# Side-chain swaps in a nanobody against a fungal polyketide cyclase/dehydrase

The surface considered here belongs to a polyketide cyclase/dehydrase from leotiomyceta. It takes in a loop rich in proline and glycine, the polar strand that follows it, and neighbouring helical stretches bearing mostly hydrophobic side chains. The binder is a 123-residue nanobody (VHH). Every structure and binding outcome described is a computed prediction, with no measurement behind it.

Target sequence: MLLFSTLLAFVPLVFGNPSRYPIVDCTDVGLYSTPTYGLVDAVFSVCASITIKGTTKQVCDAILDFRRYSEWNTFVYNAIPPAGVDSPAQVRVGMPIRFSSTGIPPGSSSNATDIVTVVRRPLLTAWKNDELEALIGHSEHVSAFTPLGGGWTRYTHWQTQYGEKAREVLLPLKDHFQHQFEVLARDLKGYVERN

Starting nanobody: QVQLVESGGGLVQAGGSLRLSCAASGRTSSIYTMGWFRQAPGKERESVAAILLVVGRTHYADSVKGRFTISRDNSKNTVYLQMNSLKPEDTAVYYCAASRQFPSIFEDDYDYWGQGTQVTVSS

The predicted pose of the binder on its target:
Amino acid sequence: MLLFSTLLAFVPLVFGNPSRYPIVDCTDVGLYSTPTYGLVDAVFSVCASITIKGTTKQVCDAILDFRRYSEWNTFVYNAIPPAGVDSPAQVRVGMPIRFSSTGIPPGSSSNATDIVTVVRRPLLTAWKNDELEALIGHSEHVSAFTPLGGGWTRYTHWQTQYGEKAREVLLPLKDHFQHQFEVLARDLKGYVERN
Amino acid sequence: QVQLVESGGGLVQAGGSLRLSCAASGRTSSIYTMGWFRQAPGKERESVAAILLVVGRTHYADSVKGRFTISRDNSKNTVYLQMNSLKPEDTAVYYCAASRQFPSIFEDDYDYWGQGTQVTVSS
Repeated sequence: MLLFSTLLAFVPLVFGNPSRYPIVDCTDVGLYSTPTYGLVDAVFSVCASITIKGTTKQVCDAILDFRRYSEWNTFVYNAIPPAGVDSPAQVRVGMPIRFSSTGIPPGSSSNATDIVTVVRRPLLTAWKNDELEALIGHSEHVSAFTPLGGGWTRYTHWQTQYGEKAREVLLPLKDHFQHQFEVLARDLKGYVERN
Repeated sequence: QVQLVESGGGLVQAGGSLRLSCAASGRTSSIYTMGWFRQAPGKERESVAAILLVVGRTHYADSVKGRFTISRDNSKNTVYLQMNSLKPEDTAVYYCAASRQFPSIFEDDYDYWGQGTQVTVSS
């Protein structure tokens, strides 16, 4: 009986666990938790939110439709999923996505391979990057889709940068990250509403 | 449309020093990272050092930390690799490389490459 009680203590202590996809309010100044990393070693966060005329399914599908990013997304101008992944419905946790982005700093580009960490259609998606830990630390990008009724969605996305290299190398560029997150949100609104 | 020209290679005894230079010309305003790579006979080319031009931060391979220093001149058109306490295992062709990406340390992220300069460290 005694050992059985201690074995039950190894059941994940999920009650009171705030890291399970907290709703982020971009008006709050500070650090935002992410599904994989929480707040451990968090350095800075960026967050953008916008109201879109479209269902959560429509907005979530647009975010997961990686092969169409070049049609609308002026921040992340290309996204390459694995061969054979041609639709939002095929995206799964563990998939590598090759993202190409621009504007951090202005005039530059970047390529990064992120790993999909969350796909809870049509409410929450996330992907992480630790490919360049020794140079820039690690990060996780989260998209949340909140239904507002009447076919409207609040799109909120945030990213937290982690580790001492993020402080050294990326923190000076935080305002460029924030600007590009606002650009993506605005581009997404335009894309979804014209379709 | 960016050209890179290395210089400063040569033969040196173990424990000695060399300074490599890389002069960049052309449309250099689009370059955000510059670095040095090396390739020894029979080995794959490896990153040695990088400088992130926007923030002025540097990165080094573990094998050269404390011995090698990457730097740039005031014009930002020339990057140097100061190599101190040289060892026979530092013998390689050294390549200067430049990237339009920020940040970059992986070979595939570099768009422009110099011709290489030989460094030979004798025991």

Residues are numbered sequentially along each chain, not by an antibody scheme. A script chooses the swaps, all of which are in the binder. Each trial is built on and compared with the best design so far, called the reference. The first reference is the starting nanobody, which cannot be placed reliably on the target.

## Trial 1: H59L

H59, in CDR2, has no dependable contacts in the starting model, and the swap replaces its polar ring with an aliphatic branch. The modelled interaction gets weaker. The variant's placement is also uncertain, so no contact explains the drop, and H59 stays.

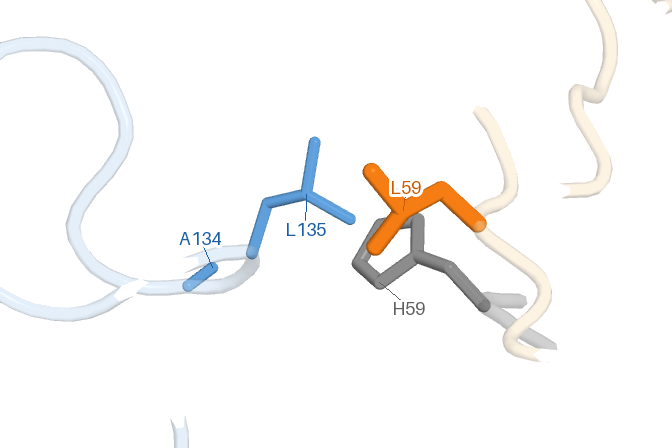
H59L near target A134 and L135, with the old side chain in gray, the new one in orange and target residues in blue. The close-ups each come from a single predicted structure, whose polar contacts are dashed; the text follows the consensus of the predictions, so the two can differ.

## Trial 2: F102G+P103E

These swaps remove an aromatic ring from CDR3 and turn the adjacent proline into an acid. Neither original residue has an established partner. Together they weaken the modelled interaction and are dropped. The binder remains unsettled, and their separate effects cannot be told apart.

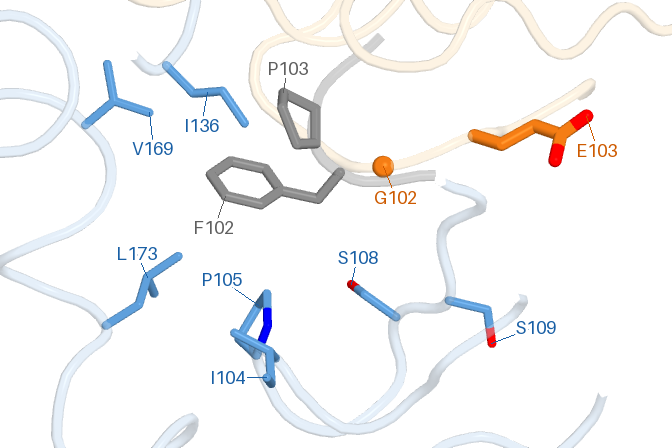
F102G+P103E with target I104, P105, S108, S109, I136, V169 and L173.

## Trial 3: S104F

The small CDR3 residue S104, with no known target contact, becomes a bulky aromatic. The result is a weaker modelled interaction. No trustworthy binding mode emerges to show why, and the serine is kept.

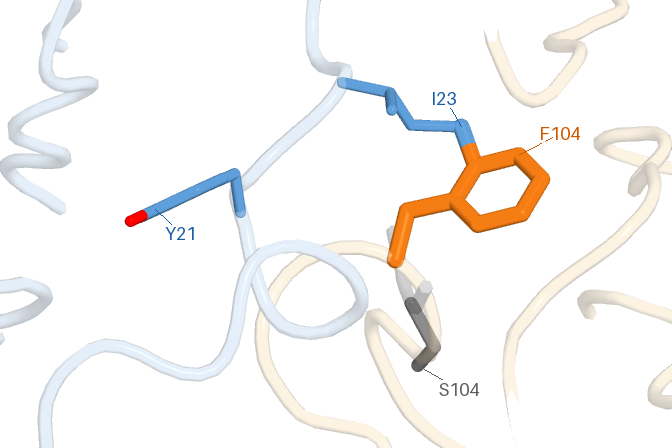
S104F near target Y21 and I23, with the old binder laid onto the new pose.

## Trial 4: S104I

The same serine, still without a defined partner, becomes a branched hydrophobic residue. The modelled interaction weakens here too, and the reference stands. As with phenylalanine, added hydrophobic bulk fails to anchor the binder.

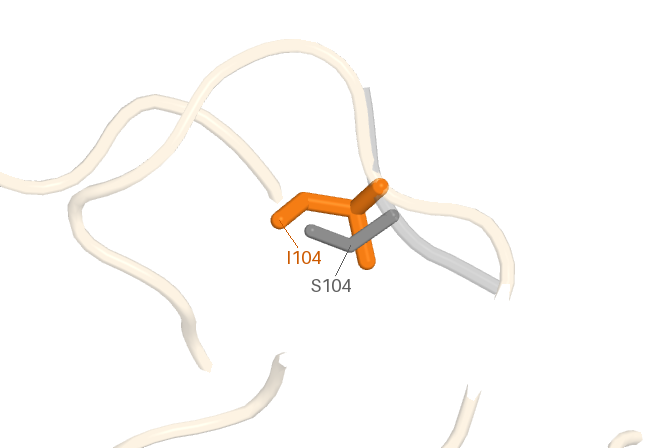
S104I, with the old binder laid onto the new pose and no target residue close enough to draw.

## Trial 5: F102S

F102, whose contacts are undetermined in the reference, trades its ring for a small hydroxyl side chain. This makes the modelled interaction weaker, so F102 stays. Lost hydrophobic surface may be responsible, but neither model is reliable enough to show it.

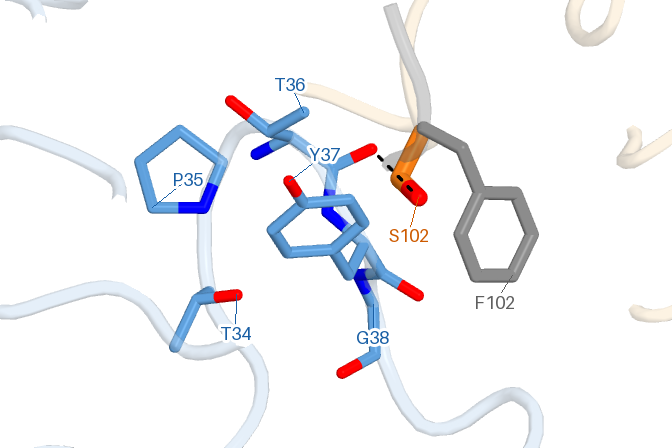
F102S near target T34, P35, T36, Y37 and G38, with the old binder laid onto the new pose.

## Trial 6: H59M+Q101T

Methionine replaces H59 in CDR2, and the shorter threonine replaces Q101 in CDR3. Neither old residue has contacts that can be trusted. The pair gives a weaker modelled interaction and is set aside. With the binding mode unresolved, the loss cannot be assigned to either swap.

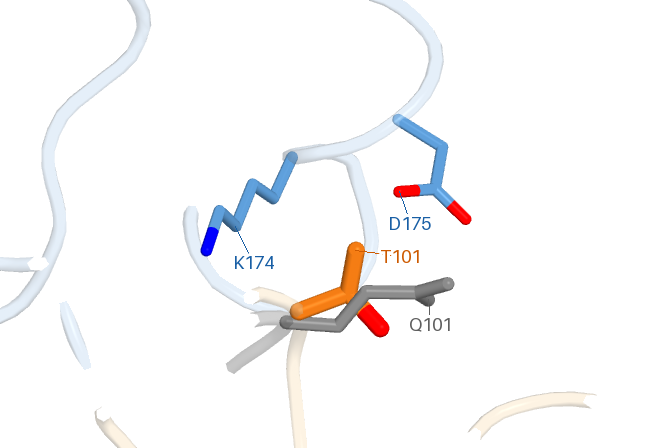
Q101T near target K174 and D175, with the old binder laid onto the new pose.

## Trial 7: Y32F

Y32, in CDR1, has no defined contact, and the swap removes only its hydroxyl. The modelled interaction gets stronger, and this variant becomes the reference.

The nanobody now takes up a credible position, with F32 lying against target P105, G107 and S108. Proline rings and exposed glycine backbone make good resting surfaces for an aromatic ring. The tyrosine hydroxyl may have crowded this loop or been buried without a hydrogen-bond partner.

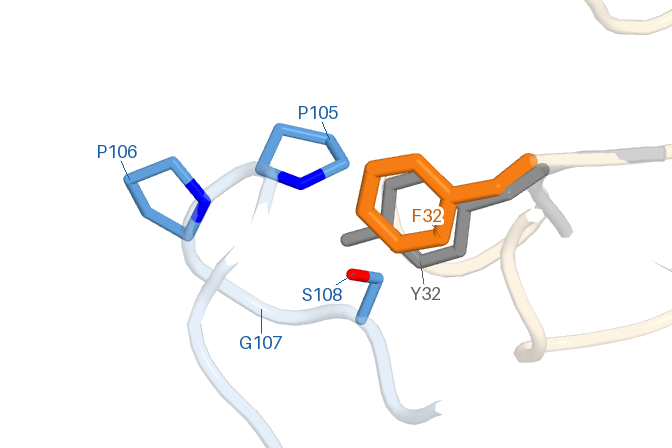
Y32F beside target P105, P106, G107 and S108.

## Trial 8: F102G

This swap deletes the side chain of F102. In the reference, its ring sits among target P105, V169 and L173, while its backbone hydrogen-bonds to the backbone of target S109 and to S110. The modelled interaction becomes much weaker, and the variant is discarded.

The binder no longer holds a defined position. Glycine probably leaves a hydrophobic recess empty and loosens the backbone that pairs with the target strand.

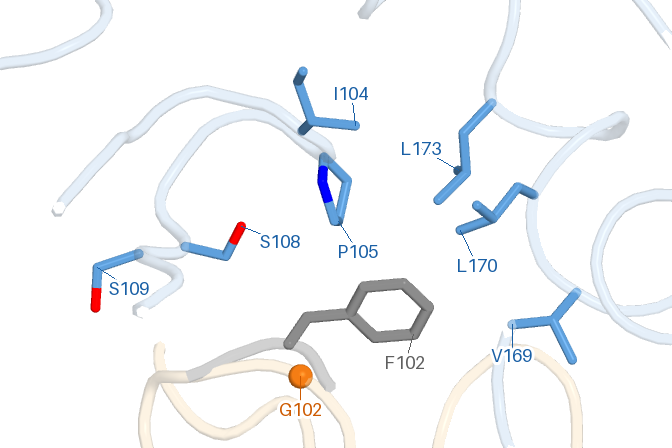
F102G with target I104, P105, S108, S109, V169, L170 and L173, the variant laid onto the earlier design's pose.

## Trial 9: F32L

Leucine replaces F32, which rests on target P105, G107 and S108. A large weakening of the modelled interaction follows, so F32 is retained. The placement becomes unreliable, suggesting that hydrophobicity alone is insufficient. Taken with the tyrosine result, this points to a preference for a flat ring without a polar tip.

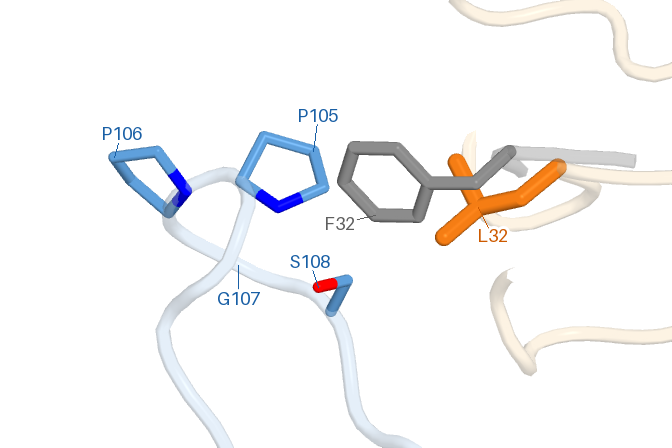
F32L beside target P105, P106, G107 and S108.

## Trial 10: F102W

F102, nested against target P105, V169 and L173, is enlarged to tryptophan. The modelled interaction weakens sharply, and the reference is unchanged. No dependable arrangement of the complex survives. The indole may be too large for the space, which would make this site sensitive to both excess and missing volume.

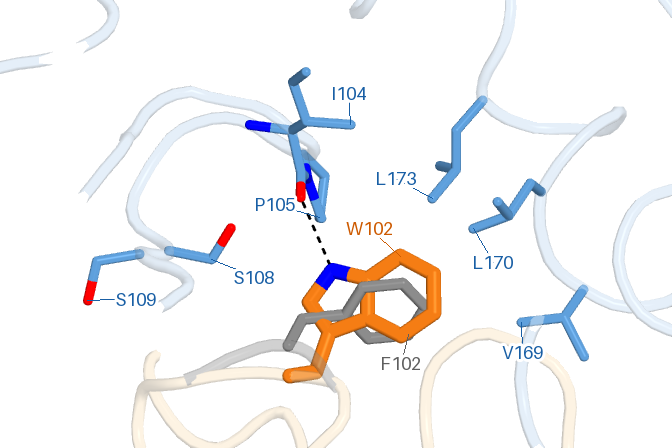
F102W with target I104, P105, S108, S109, V169, L170 and L173.

## Trial 11: R57I

R57, in CDR2, touches target E168 and V169 and forms a salt bridge with E168. With isoleucine in its place, the modelled interaction is essentially unchanged, and R57 stays.

I57 keeps the V169 contact but loses E168. The salt bridge therefore seems dispensable, perhaps because a charge pair near solvent earns little more than it costs to desolvate.

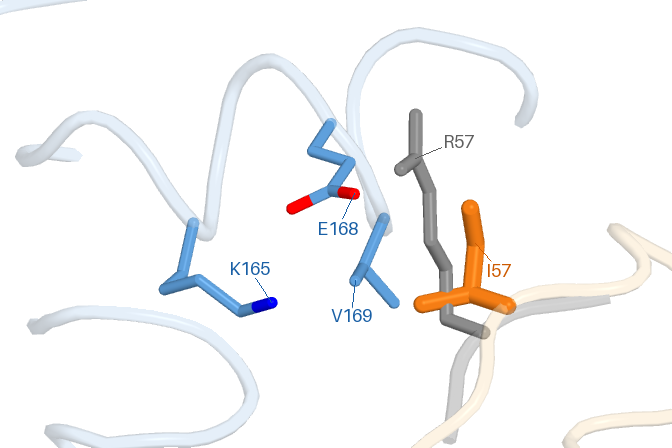
R57I near target K165, E168 and V169.

## Trial 12: P103A

P103, in CDR3, presses against target L135 and I136, and the swap reduces it to alanine. The modelled interaction strengthens, making this the new reference.

A103 only grazes target L132 and I136, so its own packing does not explain the gain. Binder Q101 shifts: it moves a hydrogen bond from target N111 to S109, and its packing from S109 to S110 and N111. Binder R57 stops packing against target E168. Removing the proline constraint may let CDR3 settle better along the strand.

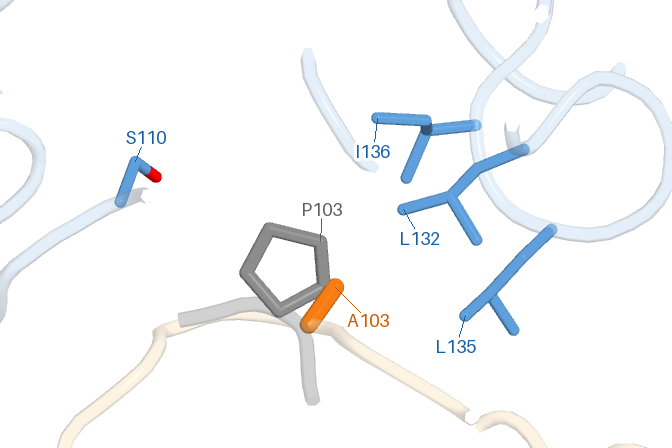
P103A with target S110, L132, L135 and I136.

## Trial 13: F102H

Histidine replaces F102, which contacts target P105, V169 and L173 and pairs its backbone with that of S109. The modelled interaction is far weaker, and the swap is rejected.

The binder again loses its defined placement. A smaller, polar ring probably suits these nonpolar neighbours poorly. Along with the glycine, serine and tryptophan results, this suggests that both size and hydrophobicity matter here.

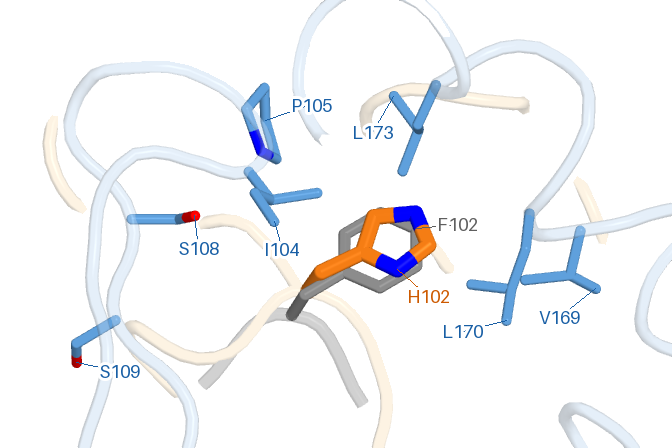
F102H with target I104, P105, S108, S109, V169, L170 and L173.

## Trial 14: G56N+S99T

Neither G56 in CDR2 nor S99 in CDR3 touches the target consistently, and both are replaced by larger polar residues. The modelled interaction gets stronger, and both swaps carry forward.

The new residues make no lasting target contact either. Elsewhere, binder L52 gains contact with target V169, V54 with P105, and H59 with A134. Binder R57 also no longer lies close to the like-charged target K165. An indirect change in loop shape is plausible, though neither swap can be credited alone.

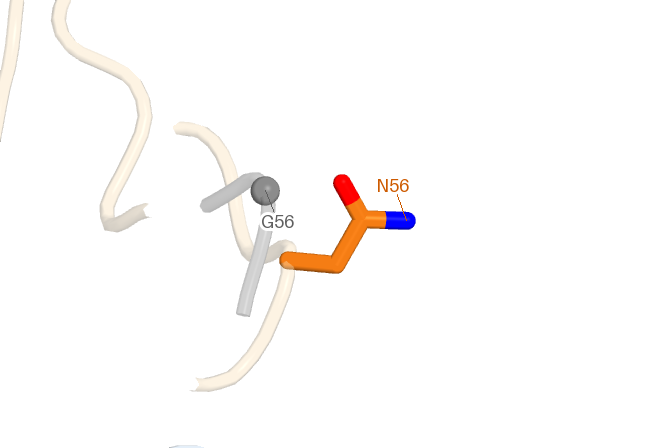
G56N, with no target residue close enough to draw.

## Trial 15: S104T

Binder S104, which brushes target L135, gains a methyl group. A stronger modelled interaction results, and T104 enters the reference.

The threonine lightly touches target L132 and L135, too little to explain the gain fully. A small addition that keeps the hydroxyl may suit this edge of the interface. The larger phenylalanine and isoleucine lowered predicted binding, but they were tried in the unsettled starting design, so the comparison is loose.

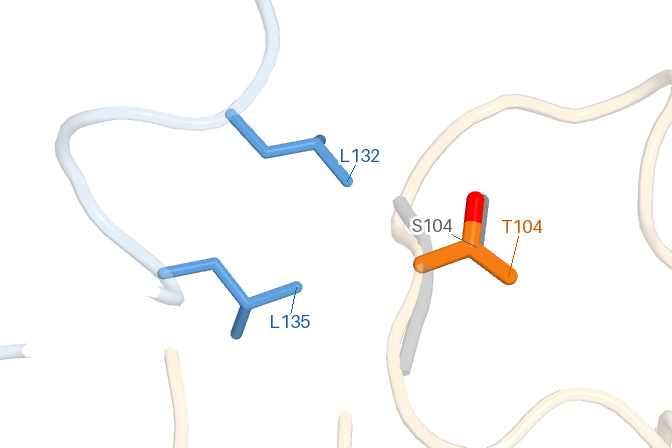
S104T beside target L132 and L135.

## Trial 16: V55L

V55, in CDR2, makes glancing contact with target V169, and leucine lengthens it. The modelled interaction gets weaker, so valine is kept.

L55 sits more fully against target V169, but binder V54 loses its contact with target P105. The longer side chain may displace the loop, giving up more than it gains.

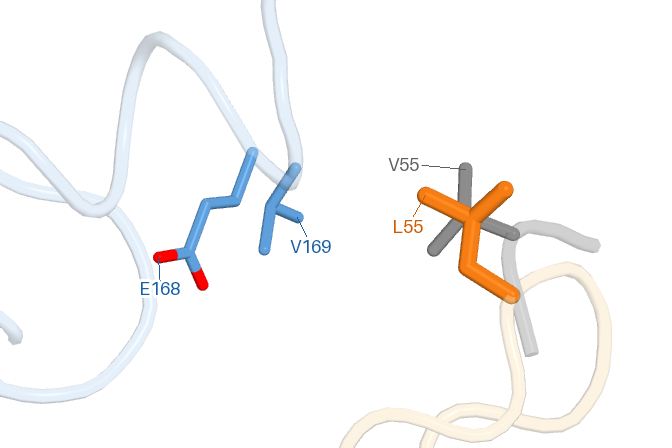
V55L near target E168 and V169.

## The resulting design

The best design overall comes from trial 15 and carries Y32F+G56N+S99T+P103A+S104T. Its modelled interaction is far stronger than that of the starting nanobody, although the predicted interface is only moderately certain.

Final nanobody: QVQLVESGGGLVQAGGSLRLSCAASGRTSSIFTMGWFRQAPGKERESVAAILLVVNRTHYADSVKGRFTISRDNSKNTVYLQMNSLKPEDTAVYYCAATRQFATIFEDDYDYWGQGTQVTVSS

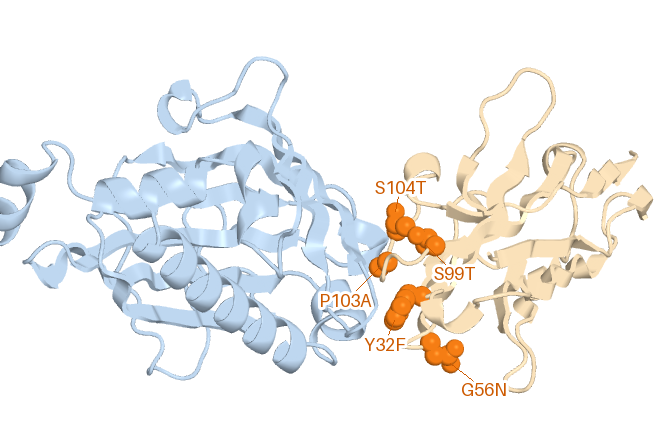
The whole final complex, with the target in pale blue, the binder in pale orange and side chains that differ from the start as orange spheres.

## What the target favors

The predictions favor phenylalanine at binder positions 32 and 102. F32 covers target P105, G107 and S108, while F102 fits among P105, V169, L170 and L173. Tyrosine or leucine at 32, and smaller, larger or more polar residues at 102, all give weaker predicted binding.

Around these anchors, the backbones of binder R100 and F102 pair with target S109, and binder Q101 hydrogen-bonds to the backbone of target N111. Binder L52, V54, R57, H59, A103, I105 and F106 cover a largely hydrophobic surface that includes target P105, L132, A134, L135 and V169. Binder D109 forms a salt bridge with target R98, though its value is untested.

The models prefer alanine over proline at binder position 103, threonine over serine at 104, and N56 with T99 as a pair. Position 57 accepts either arginine or isoleucine. They argue against leucine at 55 and, less firmly, against large hydrophobic residues at 104 or leucine at 59.